Target, a LuxR family transcriptional regulator from Pelomonas aquatica: MGRPEMTEMNYQQLIDVGLSEDFASFERRLVSTAEALGFPIISGVLMRGLLQDADVRITSLGNTPEGYLEVAKNLGEARRDPVMVKLMMQSVPIVYDQQTYASAGAGEIWEAQAPYGYKTGIAVKLHLPGNKLFLLGMDREEALPEPGAQLMQAIAGLQLLAAHAMTAADRRERPAVPS

Starting design, a minibinder of 71 residues: DDEEKKKLKRKARRNLLAYMFLAFLAWEEAEEEMKKKKKDDDDDDDDDDEEEELEEKVEALFNFLAKKIDN

A model of the two together, with the target as the first chain:
């Protein structure tokens, strides 16, 4: 196989996400890029500061399906969600499907989210100095690509998108920077 | 601008990843606080009382973190 399907236009999309100056264009570009990777759902969260800091700040973005909100309000499931547990424990990107949840004894969590499009997905985490943590995940109903070039392209695409998205999200949390 | 802030706030509070992340953090912190408290008292406590206190701490911490989502 020759070069990946990513083109100069796809690279420019990532640059454009990182240069976004307002949340509307930032989110639109984030969603469009995830769709180009084959994922209709994308979610991001940037945390600045520590849990105990009075000035901790959180930026949340994405296009969560509206109907899922009723299911997602169960706080108890978070401590048992195998994707969240792995995402917090490691730097390696996470892929998941139904078996991921079944193997962890958390099949009911998957069953609750699956009707809303959360059947398979990929998630990444980035750290920056200054107690900055960025999580980015994308989800879909279709099976993930088979292990190989297509799956690697989706994972690599999300990691690159996360780096650019974190830059844009981080900029919106700061006061205007003097030129 | 106000409308965009309201939209982002609504999406943030309805964001699955953010919801699970904040809940995960609230659980970890509440469990740590309960461990420190039990170490100091070390009395025969009812498990039902401890679980209820833990859940209350989780909800309070979760709400604290959710309020920190940007306007």
């Amino acid at each position: 196989m020759g070069r990946p399907e990513m083109t100069e236009m796809n690279y420019q999309q990532l640059i454009d996400v990182g240069l976004s100056e307002d949340f509307a264009s930032f989110e639109r570009r984030l969603v469009s890029t995830a769709e180009a990777l084959g994922f209709p759902i994308i979610s991001g969260v940037l945390m600045r500061g520590l849990l105990q800091d009075a000035d901790v700040r959180i930026t949340s973005l994405g296009n969560t399906p509206e109907g899922y909100l009723e299911v997602a309000k169960n706080l108890g499931e978070a401590r048992r969600d195998p994707v969240m547990v792995k995402l917090m424990m490691q730097s390696v990107p996470i892929v998941y499907d139904q078996q991921t949840y079944a193997s962890a004894g958390a099949g009911e969590i998957w069953e609750a989210q699956a009707p809303y499009g959360y059947k398979t997905g990929i998630a990444v985490k980035l750290h920056l100095p200054g107690n900055k943590l960025f999580l980015l995940g994308m989800d879909r109903e279709e099976a993930l690509p088979e292990p190989g070039a297509q799956l690697m392209q989706a994972i690599a695409g999300l990691q690159l998108l996360a780096a650019h998205a974190m830059t844009a999200a981080d900029r919106r949390e700061r006061p205007a920077v003097p030129s | 601008d106000d409308e965009e802030k309201k939209k982002l706030k609504r999406k943030a509070r309805r964001n699955l990843l953010a919801y699970m992340f904040l809940a995960f953090l609230a659980w970890e912190e509440a469990e740590e606080e309960m461990k420190k408290k039990k170490k100091d008292d070390d009395d025969d406590d009812d498990d039902d009382d401890e679980e209820e206190e833990l859940e209350e701490k989780v909800e309070a911490l979760f709400n604290f973190l959710a309020k920190k989502i940007d306007n």

The binder lays its second helix across a largely nonpolar site, formed by target strand residues Val45, Met47, Leu133 and Leu135 and helix residues Met84 and Met88. The binder's third helix and tail run beside target Val56 and Ile58. All structures and outcomes here are computational predictions, untested by experiment.

Each step modifies the current lead, meaning the best design so far, and is compared with it. Replacements are always in the binder.

Q: What follows from F24W, L25M and I69Y? In the second helix, binder Phe24 packs against target Ala78, Met84, Val85 and Met88, and binder Leu25 against target Met47. In the tail, binder Ile69 touches target Ile58.

A: The design ranks worse, so the starting sequence remains the current lead. Binder Trp24 reaches only the target's Met84 and Met88. Binder Met25 keeps its predecessor's contact, and Tyr69 adds a hydrogen bond to target Ser60. Tryptophan may be too bulky here, though any of the three could be responsible.

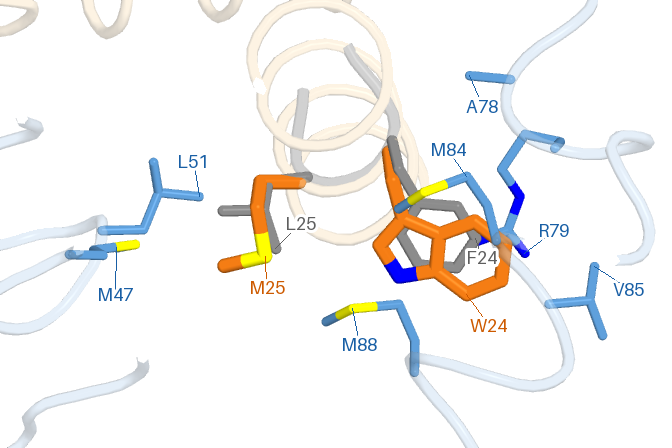
F24W and L25M near target Met47, Met84, Val85 and Met88, with old side chains in gray, new ones in orange and target residues in blue. Dashes in these pictures mark polar contacts in a single prediction; only those that persist from model to model count as bonds in the text.

Q: How do E4Q, E31I and K68R fare? Binder Glu4 has no lasting contact, while Glu31 forms a salt bridge with target Arg79. Binder Lys68, ending the third helix, rests on target Val56 and hydrogen-bonds to the backbone of target Ala54 and Ile58.

A: Predicted binding is essentially unchanged, and nothing is carried forward. Binder Gln4 and Ile31 stay clear of the target, while Arg68, also long and positive, reproduces the lysine's contacts. The salt bridge appears dispensable.

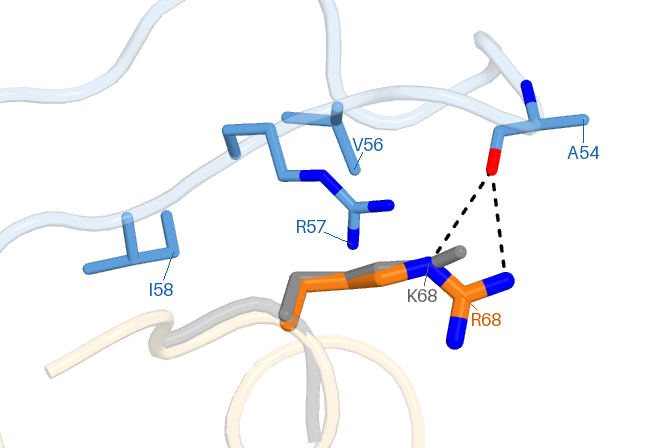
K68R beside target Ala54, Val56, Arg57 and Ile58.

Q: What about L8V with N15E? Binder Leu8, in the first helix, makes no regular contact. Binder Asn15, in the loop before the second helix, hydrogen-bonds to target Ser60 and the backbone of target Gly44 and Leu61.

A: This pair is predicted to be severely damaging and is dropped. The binder can no longer be placed reliably, so its new contacts are unknown. Position 15 is the likelier cause: glutamate is longer, charged and unable to donate side-chain hydrogen bonds to backbone carbonyls.

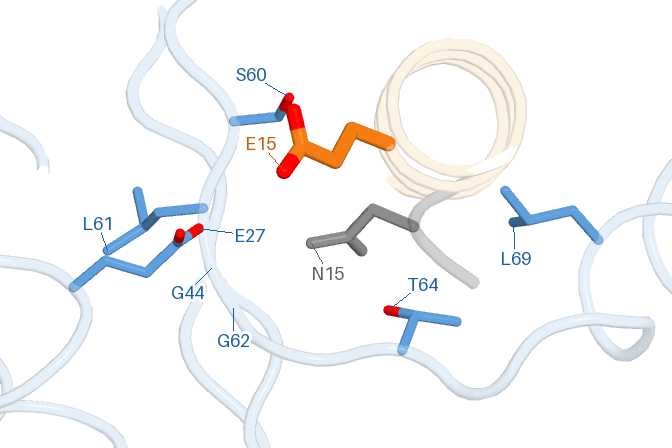
N15E with target Gly44, Ser60, Leu61 and Gly62.

Q: What happens with L16M and L17S, at the start of the second helix? Binder Leu16 lies against target Tyr68 and Tyr118, and its backbone bonds to target Thr64. Binder Leu17 sits among target Ser43, Val45, Leu135 and Leu136.

A: The design is predicted to bind far worse and is set aside. Again, no trustworthy bound arrangement emerges. Methionine preserves leucine's greasy character, so suspicion falls on the small, polar serine, which would leave a nonpolar hollow unfilled.

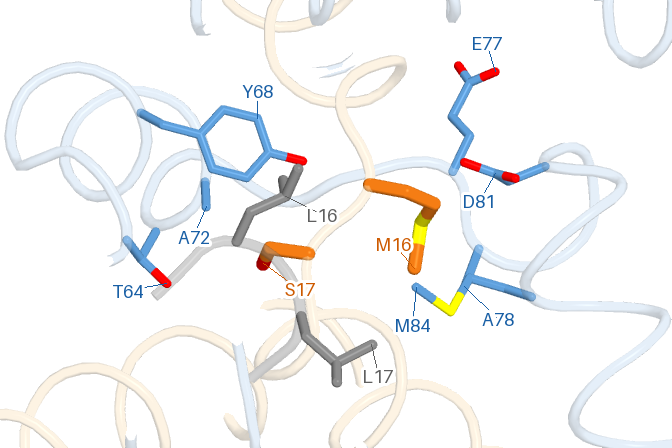
L17S and L16M with target Thr64, Tyr68, Ala78 and Met84.

Q: How do L16Q and A23V compare? Binder Leu16 has the contacts just described, and binder Ala23 only grazes target Leu75 and Ala78.

A: The ranking is about level, and the current lead stays. Binder Gln16 still meets the target's two tyrosines and Thr64, while binder Val23 reaches target Ala78 and Arg79. Position 16 evidently accepts a polar side chain, which strengthens the suspicion about serine at 17.

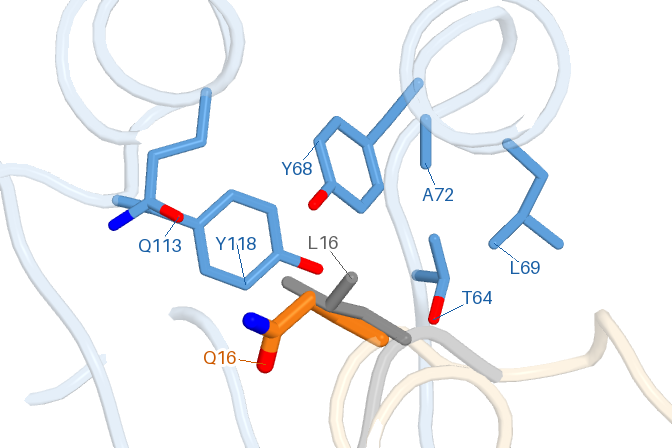
L16Q near target Thr64, Tyr68 and Tyr118.

Q: What is the effect of W27E and D70Y? Binder Trp27 covers target Leu75, Gly76 and Arg79 and bonds to the backbone of the first. In the tail, binder Asp70 hydrogen-bonds to target Thr59 and pairs backbones with target Ile58.

A: The replacements are predicted to be tolerated, with no gain to carry forward. Binder Glu27 bonds to the target backbone from Gly76 through Arg79, plausibly compensating for the lost ring. Binder Tyr70 gives up target Thr59 but leans on target Arg57 and retains the backbone pairing.

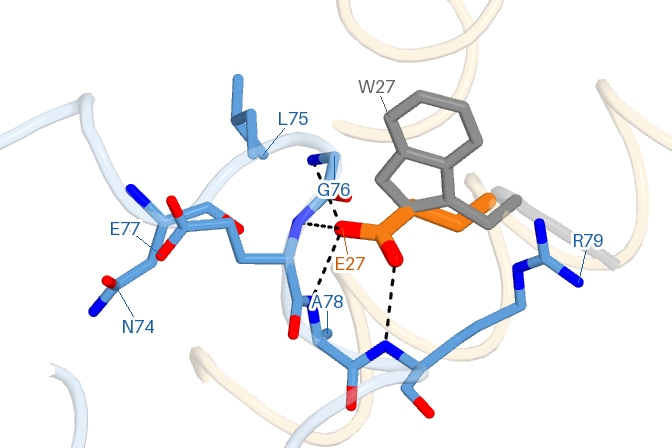
W27E beside target Leu75, Gly76, Glu77, Ala78 and Arg79.

Q: Where do N15S and M20L take the design? Binder Asn15 bonds to target Gly44, Ser60 and Leu61, and binder Met20 contacts target Glu77, Ala78 and Asp81.

A: Predicted binding is improved, and this becomes the current lead. Binder Ser15 keeps the bonds to the target's Gly44 and Leu61 backbone and packs against Leu61. Binder Leu20 trades target Glu77 for Met84, a better match for a hydrocarbon side chain. Binder Arg13 and Arg14 also gain backbone bonds to target Thr64. A compact loop residue and better nonpolar packing may both help, but their shares cannot be separated.

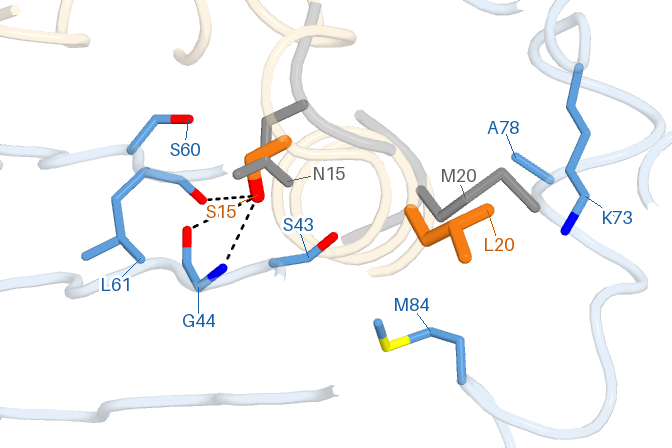
N15S and M20L with target Gly44, Ser60, Leu61, Ala78 and Met84.

Q: What comes of L16P and F21L? Binder Leu16 still touches target Thr64, Tyr68 and Tyr118. Binder Phe21 fills the middle of the site, among target Val45, Met47, Met84, Met88, Leu133 and Leu135.

A: The design is predicted to bind more weakly and is not kept. Binder Pro16 packs against target Ser43, Thr64 and both tyrosines, but loses the backbone hydrogen bond. Binder Leu21 keeps all the phenylalanine's partners except target Met84. Proline's rigid ring may distort the start of the helix, although this pair alone cannot show that.

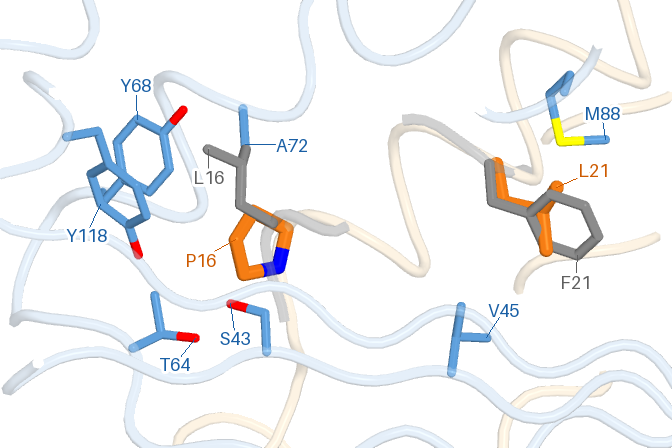
F21L and L16P with target Val45, Thr64, Tyr68, Met88 and Tyr118.

Q: And L16I with F62M? The first again replaces the leucine beside the target's tyrosines. Binder Phe62, in the third helix, touches target Leu75.

A: Predicted binding barely moves, so the current lead holds. Binder Ile16 keeps the old contacts and adds packing on target Thr64 and Leu69, while binder Met62 loses touch with the target. Both positions seem forgiving, unless a gain and a loss cancel.

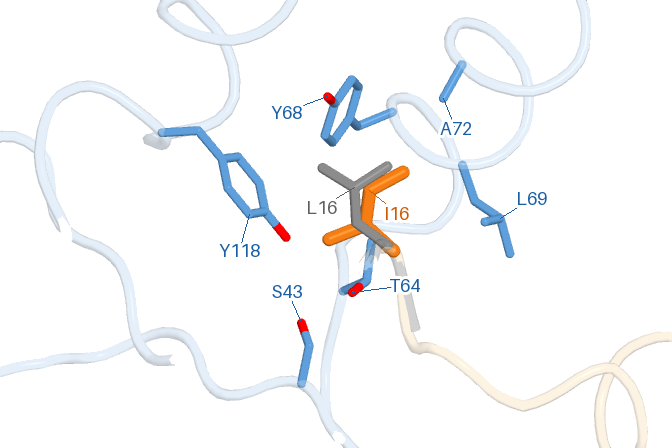
L16I among target Thr64, Tyr68, Leu69 and Tyr118.

Q: What do K9I, E31W and F64V do? Binder Lys9 brushes target Leu75, binder Glu31 pairs with target Arg79, and binder Phe64 rests on target Val56.

A: Predicted binding is reduced, and the set is discarded. None of the new side chains holds a contact with the target. The salt bridge was lost earlier without apparent cost, so the shorter reach of binder Val64, or greasy groups left exposed at 9 and 31, are more plausible causes.

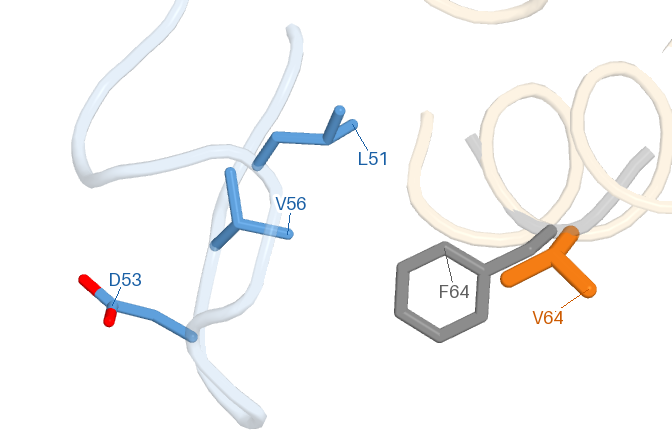
F64V near target Leu51, Asp53 and Val56.

Q: How does the design respond to F21L, F24Y and V58A? Binder Phe21 occupies the central nonpolar patch, Phe24 touches target Met84, Val85 and Met88, and binder Val58 only skims target Leu75.

A: It ranks better and takes over as the current lead. Binder Leu21 now meets all the phenylalanine's partners, Tyr24 packs on target Met84 and Met88, and binder Ala58 makes no contact. Binder Glu59 settles against target Leu75, while binder Leu16 loses its bond to target Thr64. These contacts do not clearly explain the gain. They do suggest that leucine suits position 21, and that the earlier trouble with L16P and F21L came from proline's shape more than from its missing bond.

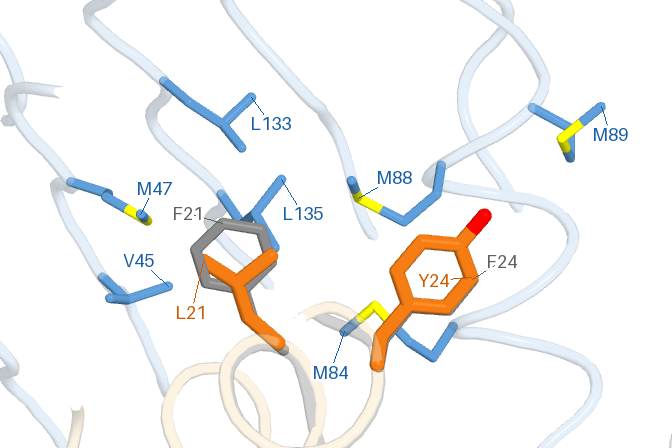
F21L and F24Y with target Val45, Met47, Met84, Met88, Leu133 and Leu135.

Q: What results from L17M, Y19F and Y24F? Binder Leu17 contacts target Ser43, Leu135 and Leu136. Binder Tyr19 touches target Lys73 and Ala78 and bonds to that lysine's backbone, while Tyr24 lies on target Met84 and Met88.

A: The design is predicted to bind about equally well and is not adopted. Binder Met17 loses target Leu136 but adds Gly44, Val45 and Leu87. Binder Phe19 keeps its packing without the hydrogen bond, and Phe24 matches the tyrosine's contacts. Neither hydroxyl seems essential, and flexible methionine appears to fit where leucine does.

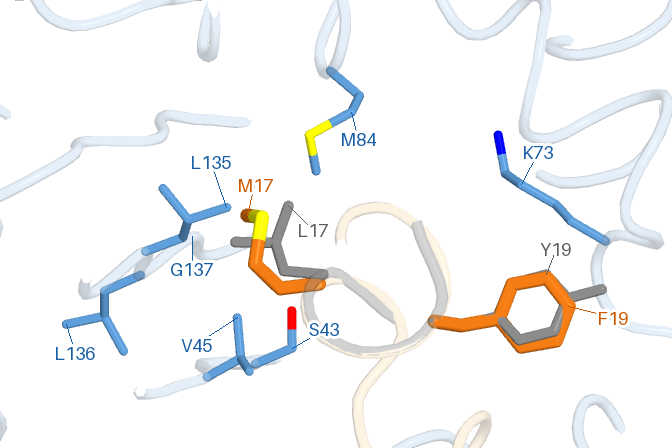
L17M and Y19F with target Ser43, Val45, Lys73, Leu135 and Leu136.

Q: How do R13Q, L21I and E59K turn out? Binder Arg13, in the first helix, bonds to target Thr64 and the backbone of target Leu69, Ala72 and Lys73. Binder Leu21 sits in the central patch, and Glu59 touches target Leu75.

A: The design ranks far worse, leaving the current lead in place. Binder Gln13 only packs on target Leu69, Ile21 loses target Leu133, and Lys59 scarcely reaches target Leu75. Binder Arg10 also loses its salt bridge to target Glu66. Glutamine probably cannot replace arginine's reach and multiple donors, and isoleucine, branched near the backbone, may fit the patch poorly.

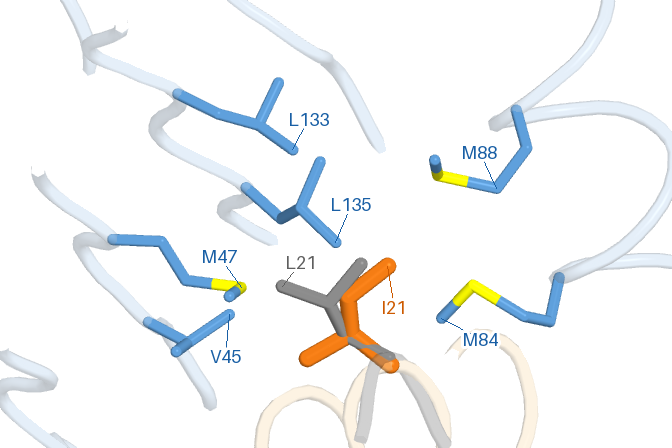
L21I among target Val45, Met47, Met84, Met88, Leu133 and Leu135.

Q: What about L17I, K68V and D70L? Binder Leu17 lies by target Ser43, Leu135 and Leu136. Binder Lys68 and Asp70 both pair backbones with target Ile58, and they bond to target Ala54 and Thr59, respectively.

A: Predicted binding is sharply reduced, and all three are left behind. Binder Ile17 keeps its contacts and adds target Gly44 and Val45. Binder Val68 retains only target Val56, and Leu70 disengages. Loss of the tail's backbone pairing is a likely cause, since the tolerated Arg68 and Tyr70 both preserved it.

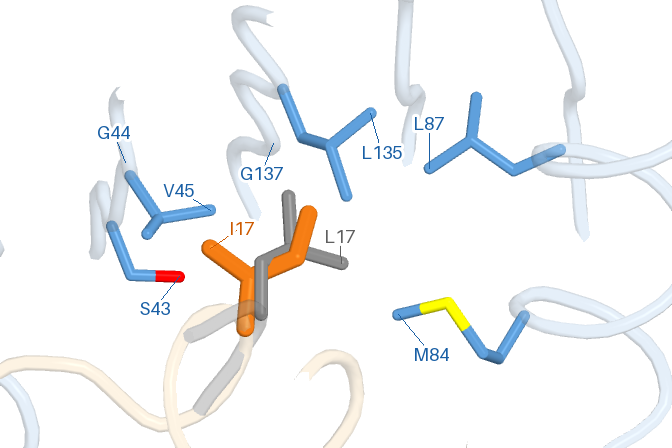
L17I with target Ser43, Gly44, Val45 and Leu135.

Q: What follows from L20I, A23F and L25M? Binder Leu20 packs on target Ala78, Asp81 and Met84. Binder Ala23 lightly touches target Leu75 and Ala78, and binder Leu25 meets target Met47.

A: The design is predicted to bind much more weakly and is not retained. Binder Ile20 swaps target Asp81 for Lys73, Phe23 presses on target Leu75 and Ala78, and Met25 adds target Leu51. Meanwhile, binder Arg13 loses its bonds to target Ala72 and Lys73. A large ring at 23, where valine was tolerated, may shift the binder, though the other replacements could contribute.

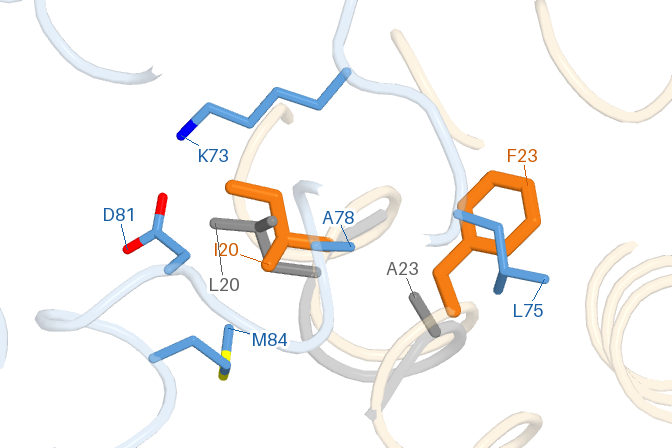
L20I and A23F with target Lys73, Leu75, Ala78, Asp81 and Met84.

The best design overall carries N15S, M20L, F21L, F24Y and V58A. It ranks better than the start, and its interface is predicted with confidence.

Final sequence: DDEEKKKLKRKARRSLLAYLLLAYLAWEEAEEEMKKKKKDDDDDDDDDDEEEELEEKAEALFNFLAKKIDN

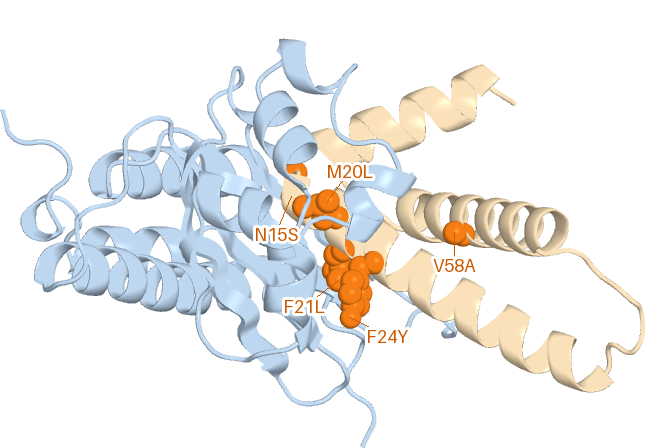
The final complex, with the target in pale blue, the binder in pale orange and side chains that differ from the start as orange spheres.

For this target, the predictions favor a helix with a nonpolar face: leucine or methionine at binder position 17, leucine at 20 and 21, and tyrosine or phenylalanine at 24. Together these cover target Val45, Met47, Met84, Met88, Leu133 and Leu135. Around that face they favor hydrogen bonds to the target's backbone, from arginine at binder position 13, a small neutral donor such as serine at 15, and a tail whose residues 68 and 70 pair with target Ile58. Binder positions 16, 19, 27 and 62 allow more variety.

The predictions argue against glutamate at binder position 15, proline at 16, serine at 17, bulky rings at 23, tryptophan at 24, and replacements that break the Arg13 bonds or the tail pairing. Isoleucine at 17, 20 or 21 and methionine at 25 also appear only in poorer designs. Each was tested alongside other replacements, so these cautions remain inferences.